# Interface chemistry of antibody variants directed at a Bacillaceae glutaredoxin

The site on this Bacillaceae glutaredoxin posed a problem of mixed chemistry. Prolines and phenylalanines lay close to glutamates, lysines and amides, so an antibody Fv had to cover nonpolar surface while accommodating the charged and polar groups around it. No structure or outcome was measured; all were computed from modelled complexes.

Target: MKNVKLYTQPACPPCEFVKNYFQMHEITYELLNIKENTAARNELINEHQSMSTPTIVIDGEVIIGFEKERIDELLEITS

Starting Fv: VH: DVQLQESGPGLVKPSQSLSLTCSVTGYSSSDGAIRNWIRQFPGNKLEWMGYIDDDGDKYYNPSLKNRVSITRDTSKNQFFLKLNSVTAEDTARYYCTRLTFTGEYWGQGTLVTVSA VL: DIVMTQSQKFMSTSVGDRVSITCKASQNVAYSLAWYQQKPGQSPKLLIYSIYRRSTGVPDRFTGSGSGTDFTLTINNMKSEDLADYFCQQFDTTPMTFGAGTKLELK

Here is the predicted structure of the unmutated complex.
Amino acid sequence: MKNVKLYTQPACPPCEFVKNYFQMHEITYELLNIKENTAARNELINEHQSMSTPTIVIDGEVIIGFEKERIDELLEITS
Amino acid sequence: DVQLQESGPGLVKPSQSLSLTCSVTGYSSSDGAIRNWIRQFPGNKLEWMGYIDDDGDKYYNPSLKNRVSITRDTSKNQFFLKLNSVTAEDTARYYCTRLTFTGEYWGQGTLVTVSA
Amino acid sequence: DIVMTQSQKFMSTSVGDRVSITCKASQNVAYSLAWYQQKPGQSPKLLIYSIYRRSTGVPDRFTGSGSGTDFTLTINNMKSEDLADYFCQQFDTTPMTFGAGTKLELK
Repeated sequence: MKNVKLYTQPACPPCEFVKNYFQMHEITYELLNIKENTAARNELINEHQSMSTPTIVIDGEVIIGFEKERIDELLEITS
Repeated sequence: DVQLQESGPGLVKPSQSLSLTCSVTGYSSSDGAIRNWIRQFPGNKLEWMGYIDDDGDKYYNPSLKNRVSITRDTSKNQFFLKLNSVTAEDTARYYCTRLTFTGEYWGQGTLVTVSA
Repeated sequence: DIVMTQSQKFMSTSVGDRVSITCKASQNVAYSLAWYQQKPGQSPKLLIYSIYRRSTGVPDRFTGSGSGTDFTLTINNMKSEDLADYFCQQFDTTPMTFGAGTKLELK
């Protein structure tokens, strides 16, 4: 089972797109809203070197934005 | 297949409200899609008006703030646009859309003319 | 608001040509960039999403490229049915915004 984190914020269209994609493929993930969770915001900036959403972390590998091909590779999604 | 159909009055008088309905068939409203209203002015300029997401959260173009309202009825798989205090500059073709990770579905659009 | 600039309003081309339509965003939009085709009397039709991904049923002669702020839609081997208006759109940040469009015309 892969460790998946999704960093989001309100008014983020591509964040909704990633949520829908994960739900369709039955991916278990931790949803981290950086506007409502200061620890998540600090983690995104300090641990993952990102200032944008969506940011996806899969077993420590950081993906900034909805980069579908890399997500598919790391989650072993075939389409 | 997802299909979208706009409906509502094609003619609205200045200072009144424009109300449109988007009816969606083929997929449930809980599929995580973003439900947009987009209008196209004479001269082809496209303007995003706002969206409502699967959680019911609403986001509007600031250029329209205080005039636009988007709501939904998940039991009928419909979402709605209300635009208040219209002027001739609101004359446009109004589209509803659904954006998902596999694409975006557009209605045919409905022409709304604002005229006395 | 993120301004999407399509610097060419009209482009004249011929069947068989390679055509490149450009779009510049006023700030980084990551991968949240789409291209639309609109023919007279029709609603806009999604061609490309996430910079380079073709929508279902879009011929492989349509390719998208670019990154961050500078994006290109390329039509290889232009066909008469490709005569249309083309719009770029960012969906990274609300308000979502569109370019003013590029009209592709036969010479």

Heavy- and light-chain residues carry the prefixes H: and L:, and target residues carry none. Numbering is sequential along each chain. Each mutant was built on and compared with the working design, the best obtained up to that point.

## 1. H:I34R/L:D92I

H:I34, in CDR-H1, lay against P13 and E16, while L:D92, in CDR-L3, grazed P13, P14 and T53. Predicted binding was sharply reduced, and the starting design was retained. No reliable pose emerged. Arginine might have been expected to suit E16, but its long, charged side chain may have fitted poorly beside P13.

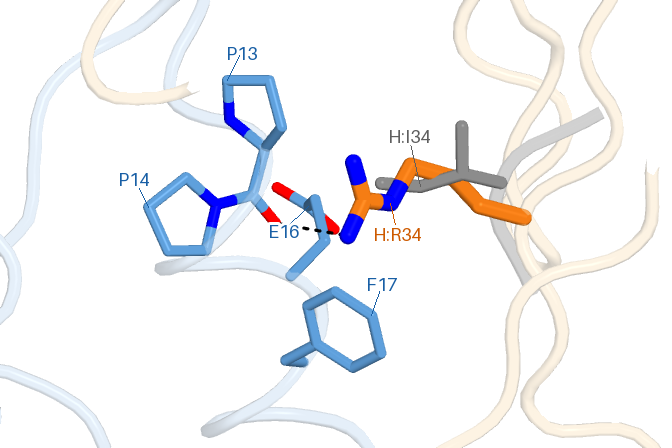
H:I34R is shown with P13, P14, E16 and F17, with the old side chain in gray, the new one in orange and target residues in blue. These views use one predicted model apiece and draw its polar contacts as dashes; only those that persist from model to model count as bonds in the text.

## 2. H:Y59V/H:F101K/L:Y52H

H:Y59 covered P10 and A11, and L:Y52 skimmed E69. H:F101, in CDR-H3, sat among F17, N20, Y21, M24 and F66. The mutant scored far below the working design and was dropped. Its placement was uncertain, but a lysine charge in that largely nonpolar patch was one plausible liability.

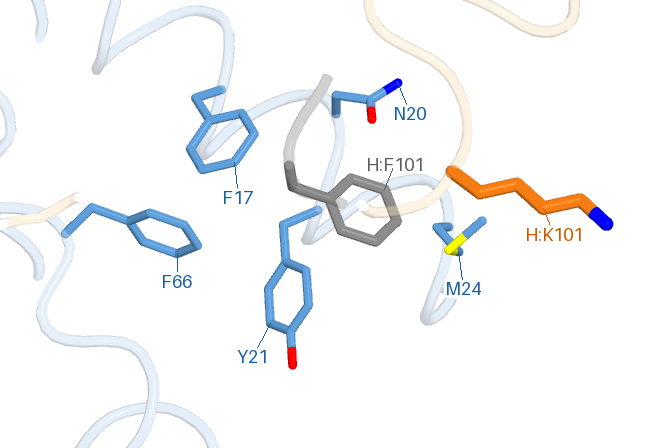
H:F101K, laid onto the earlier design's pose, is shown with F17, N20, Y21, M24 and F66.

## 3. H:Y59V/L:F91Y

H:Y59, in CDR-H2, rested on the P10–A11 loop, and L:F91 was marginally in contact with P13 and P14. This pair came out behind in the prediction and was discarded. The complex could not be modelled with confidence. Valine may have been too short to reach the loop, although the added hydroxyl at L:91 could also have contributed.

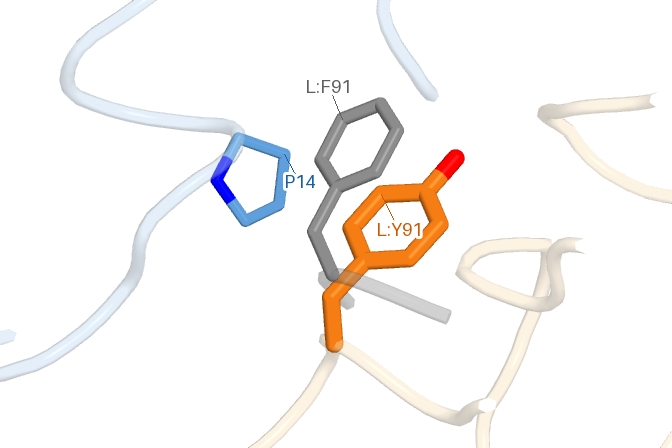
L:F91Y is shown beside P14.

## 4. H:F101L/L:S50H

H:F101 occupied the patch around F17 and F66, and L:S50 just reached F66. Predicted binding was essentially unchanged, so the working design stood. Leucine kept the partners of the phenylalanine, and histidine settled against F66. Aromaticity thus appeared dispensable at H:101, unless the histidine masked a loss.

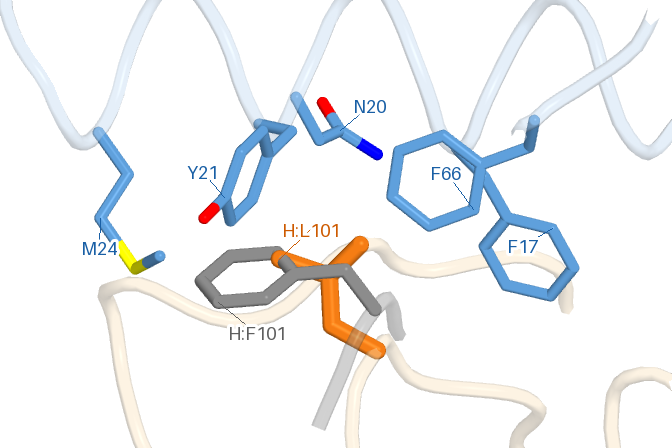
H:F101L is shown with F17, N20, Y21, M24 and F66.

## 5. H:Y59I/L:F91S

These edits removed the rings that covered P10 and A11 (H:Y59) and brushed P13 and P14 (L:F91). The result was a poorer predicted binder, which was set aside. No dependable pose was obtained. Every replacement of H:Y59 had accompanied a decline, suggesting that branched aliphatic residues could not stand in for its flat ring, though it was never edited alone.

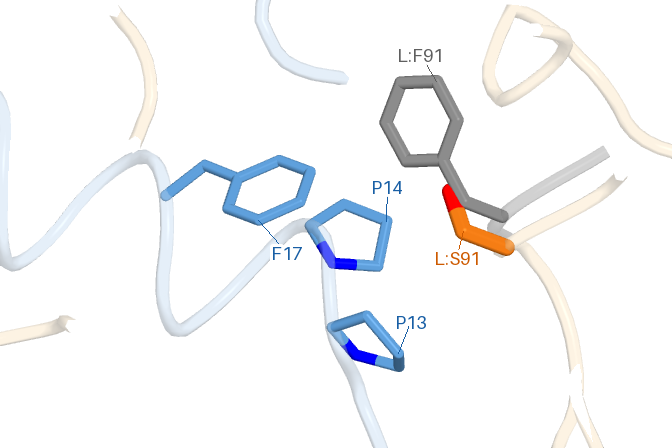
L:F91S is shown with P13, P14 and F17.

## 6. H:D53N/L:D92L

H:D53 held a negative charge close to E16, and L:D92 lay at the margin of P13, P14 and T53. Predicted binding improved, and this mutant became the working design.

H:N53 hydrogen-bonded to E16, probably turning a repulsion into a favorable contact with little change in size. H:Y51 shifted from P13 to E16, and the acidic H:D55 no longer lay near that glutamate. H:F101 exchanged M24 for K68, and L:T93 bonded to the A11 backbone. L:L92 remained peripheral, although removing its charge may also have helped.

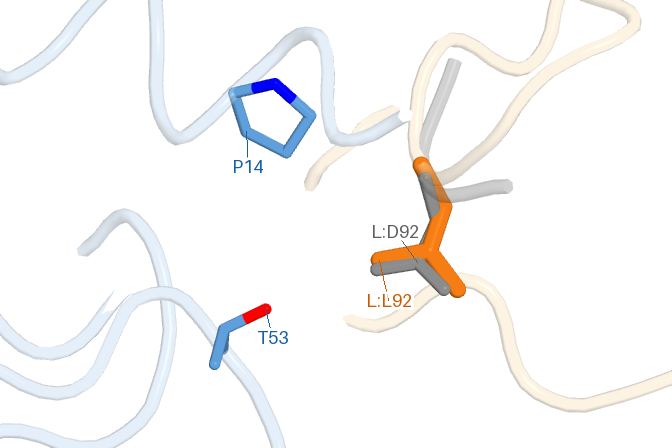
L:D92L is shown with P14 and T53.

## 7. H:R35W/H:L99M/H:F101Y/L:T94V

H:R35 had no persistent target contact, H:L99 touched F17, H:F101 met F17, Y21, F66 and K68, and L:T94 lay on A11 and P13. The mutant was predicted to bind more tightly, and all its edits were carried forward.

The new residues kept those partners, and H:W35 likewise stayed off the target. H:Y101 added a backbone hydrogen bond to N20, while L:T93 lost its bond to A11. Valine plausibly suited the nonpolar A11–P13 surface better than the similarly shaped threonine, but no single edit could be credited.

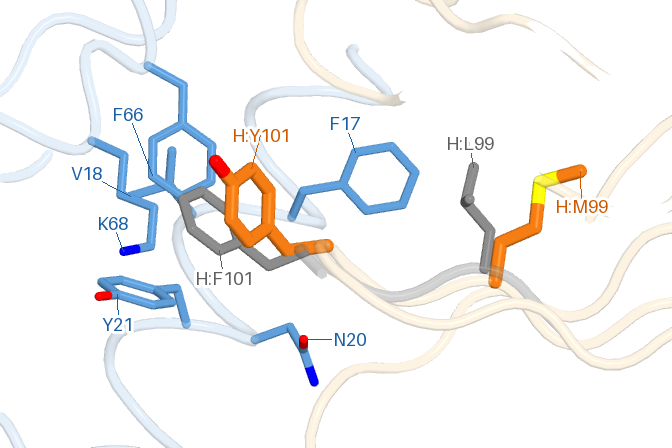
H:F101Y/H:L99M is shown with F17, V18, N20, Y21, F66 and K68.

## 8. H:Y51I/L:S32L

H:Y51 now lay against E16 and hydrogen-bonded to it, while L:S32 scarcely reached P14. The mutant fell far behind in the prediction and was not kept. Leucine made fuller contact with P14, but H:I51 had no steady partner, and the backbone bonds from H:D31 and H:Y101 to N20 disappeared. Losing the tyrosine may have unsettled the heavy chain along this target helix.

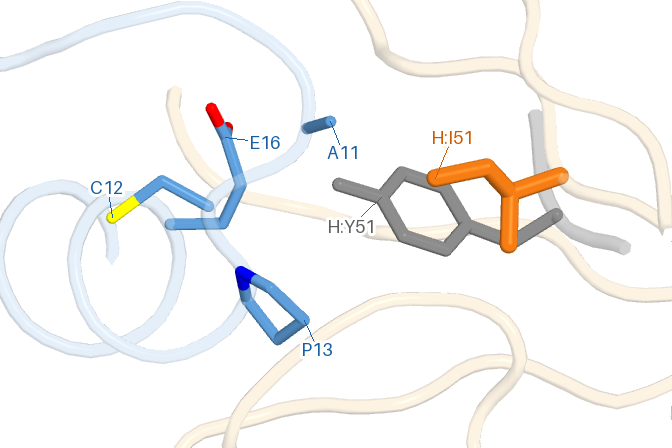
H:Y51I is shown with A11, C12, P13 and E16.

## 9. H:I34R/H:T100H

H:I34 sat against E16 and F17, and H:T100 against N20. Predicted binding dropped steeply, leaving the working design in place. As in mutant 1, the pose was unresolved. The shared arginine was the likeliest cause, perhaps because this position had little room for a long, charged residue.

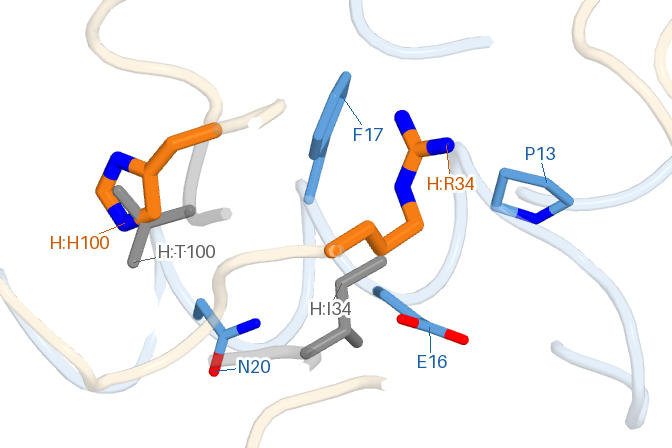
H:I34R/H:T100H is shown with P13, E16, F17 and N20.

## 10. H:Y51K/L:L92Y

H:Y51 was hydrogen-bonded to E16, and L:L92 lightly touched P13 and P14. The mutant was a much poorer predicted binder and was rejected. Despite its complementary charge, lysine formed no lasting contact with E16, and H:N53 lost its close fit there. L:Y92 reached S52 and bonded to the T53 backbone. That bond and new ones from CDR-L3 to A11 apparently could not offset the heavy-chain losses.

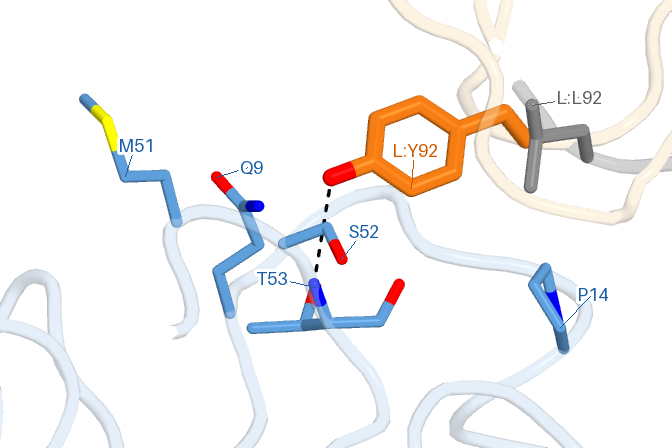
L:L92Y is shown with Q9, P14, M51, S52 and T53.

## 11. H:Y101H/L:Y31F

H:Y101 contacted F17, Y21, F66 and K68, with its backbone bonded to N20, and L:Y31 lay on E67. This mutant scored about level with the working design and did not replace it. Histidine traded K68 for M24 and hydrogen-bonded to N20, while L:F31 extended to F66. H:Y51 lost its hold on E16, so that contact was either dispensable here or balanced by the gains.

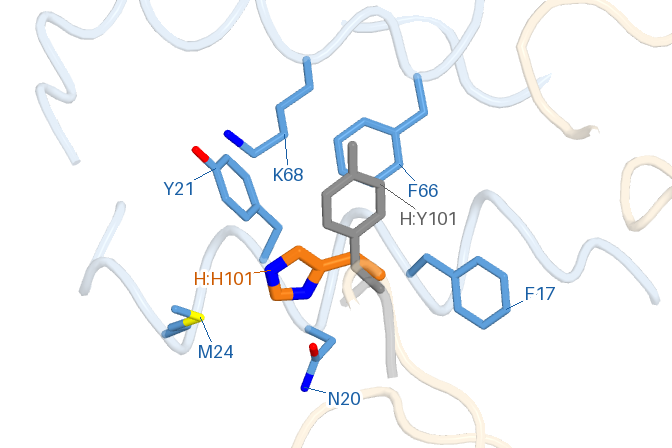
H:Y101H is shown with F17, N20, Y21, M24, F66 and K68.

## 12. H:Y101S/L:V94Y

H:Y101 filled the patch around F17 and F66, and L:V94 covered A11 and P13. The mutant was predicted to bind far more weakly and was abandoned. Serine added a hydrogen bond to N20 and still touched F17, Y21 and F66, but presumably buried much less surface. L:Y94 kept A11 but lost P13, suggesting that it was too bulky. H:Y51 also parted from E16, and H:T100 from N20.

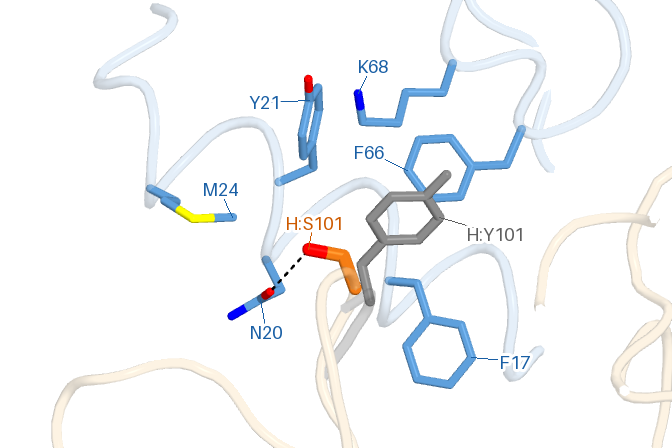
H:Y101S is shown with F17, N20, Y21, M24, F66 and K68.

## 13. H:T100S/H:E104S/L:S32N

H:T100 touched N20, H:E104 had no stable target partner, and L:S32 was at the fringe of P14. The mutant came out ahead in the prediction and was adopted. L:N32 rested on P14, H:S100 only grazed F17 and N20, and H:S104 stayed clear of the target. L:R53 no longer sat close to the like charge of K68. Reduced repulsion or better coverage of P14 may have helped, although leucine had also covered P14 in the unsuccessful mutant 8.

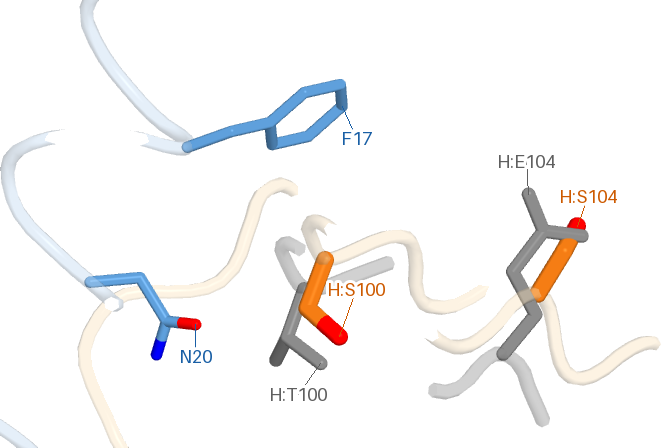
H:T100S/H:E104S is shown with F17 and N20.

## 14. H:A33Y/L:Y31N

H:A33 made slight contact with N20, as L:Y31 by now did with E67. This pair scored above the working design and succeeded it. H:Y33 lay against N20, and L:N31 hydrogen-bonded to the F66 backbone. Replacing marginal contacts with firmer ones probably outweighed the renewed proximity of L:R53 to K68.

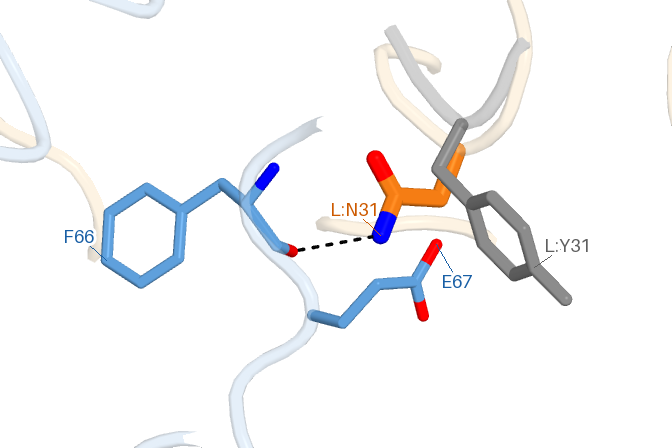
L:Y31N is shown with F66 and E67.

## 15. H:I34L/L:F91Y

H:I34 contacted E16 and F17, and L:F91 had come to rest on F17. Predicted binding was reduced, and neither edit was kept. Both new residues retained their partners, and leucine also reached P13. However, H:Y51 lost its contacts with E16, and H:N53 fitted less closely there. The altered branching may have displaced these neighbors, or the hydroxyl at L:91, also present in mutant 3, may have been unfavorable.

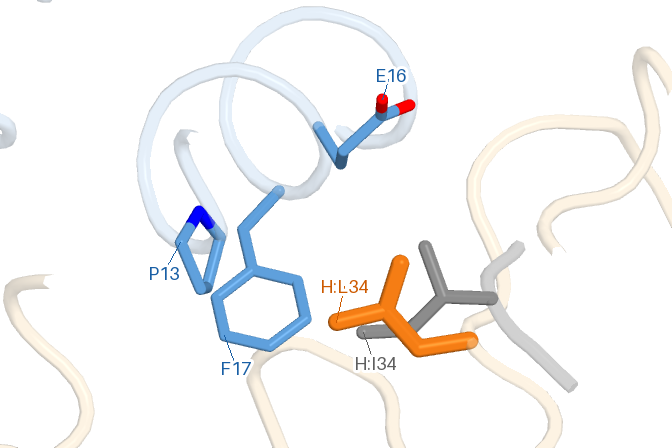
H:I34L is shown with P13, E16 and F17.

## 16. H:D31W/H:Y101H/L:F91W/L:L92P

H:D31 touched Q23 and bonded to N20 through its backbone, and H:Y101 met F17, F66 and K68. L:F91 lay on F17, and L:L92 skirted P13 and P14. The mutant scored far below the working design, which was retained.

H:W31 kept only Q23, H:H101 exchanged K68 for Y21, L:W91 added P14, and L:P92 stayed peripheral. The H:Y51–E16 and L:N31–F66 hydrogen bonds were lost. Because histidine had been tolerated in mutant 11, the bulky tryptophans or a proline constraining CDR-L3 were likelier causes.

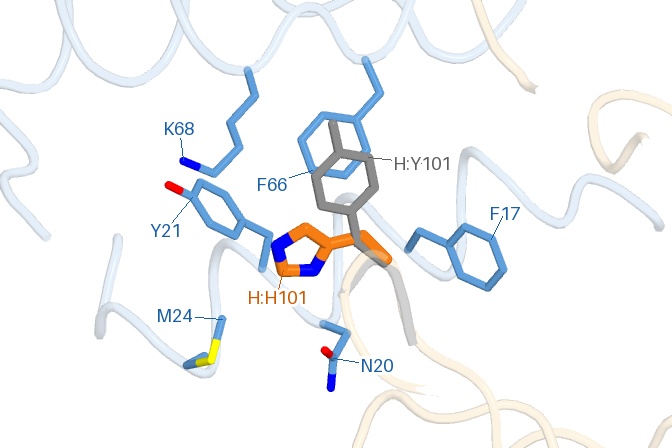
H:Y101H is shown with F17, N20, Y21, M24, F66 and K68.

## 17. H:S30T/H:Y33F

H:S30 brushed Q23, and H:Y33 rested on N20. The prediction showed no appreciable change, and the edits were not adopted. H:T30 reached M24, and H:F33 preserved the contact with N20, suggesting that the ring mattered more than its hydroxyl.

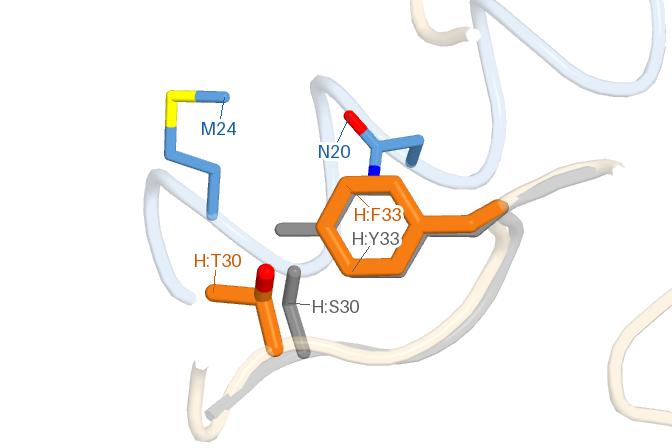
H:S30T/H:Y33F is shown with N20 and M24.

## Final design and requirements of the site

Mutant 14, which accumulated the edits of mutants 6, 7 and 13, was the best overall. It had a confidently modelled interface and was a far better predicted binder than the starting Fv.

Final Fv: VH: DVQLQESGPGLVKPSQSLSLTCSVTGYSSSDGYIWNWIRQFPGNKLEWMGYINDDGDKYYNPSLKNRVSITRDTSKNQFFLKLNSVTAEDTARYYCTRMSYTGSYWGQGTLVTVSA VL: DIVMTQSQKFMSTSVGDRVSITCKASQNVANNLAWYQQKPGQSPKLLIYSIYRRSTGVPDRFTGSGSGTDFTLTINNMKSEDLADYFCQQFLTVPMTFGAGTKLELK

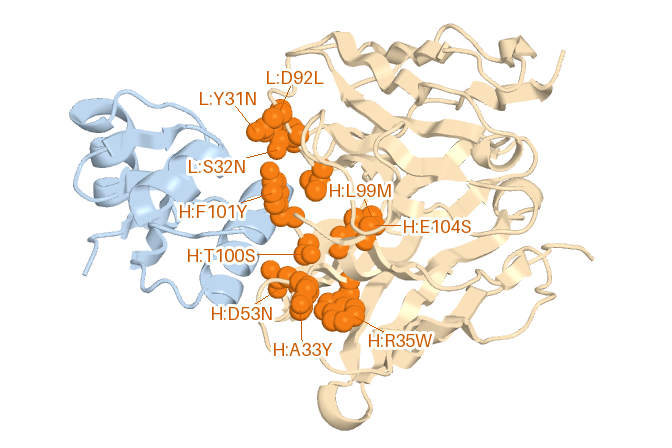
The final complex is shown with the target in pale blue, the binder in pale orange and side chains that differ from the start as orange spheres.

The predictions favored nonpolar coverage of the target's rings. F17 was enclosed by H:I34, H:M99, H:Y101 and L:F91. H:101, which also met F66, suited a sizeable uncharged side chain: tyrosine was retained, and phenylalanine, leucine and histidine appeared workable. The P10–P13 stretch suited a ring at H:59 and aliphatic residues at L:V94 and L:M96, with L:N32 covering P14.

Polar groups were best met by neutral partners, namely H:Y51 and H:N53 at E16, a ring at H:33 and the H:D31 backbone at N20, and L:N31 at the F66 backbone. Salt bridges joined H:D55 to K19 and L:R53 to E69, but neither binder residue was edited.

The predictions argued against an acid at H:53 and against basic residues at H:34, H:51 or H:101, even where E16 seemed to invite one. They also disfavored replacing H:Y51, H:Y59 or L:F91, shrinking H:101 to serine, and adding bulk at L:94. Because edits were always made in combination, these preferences remained inferences.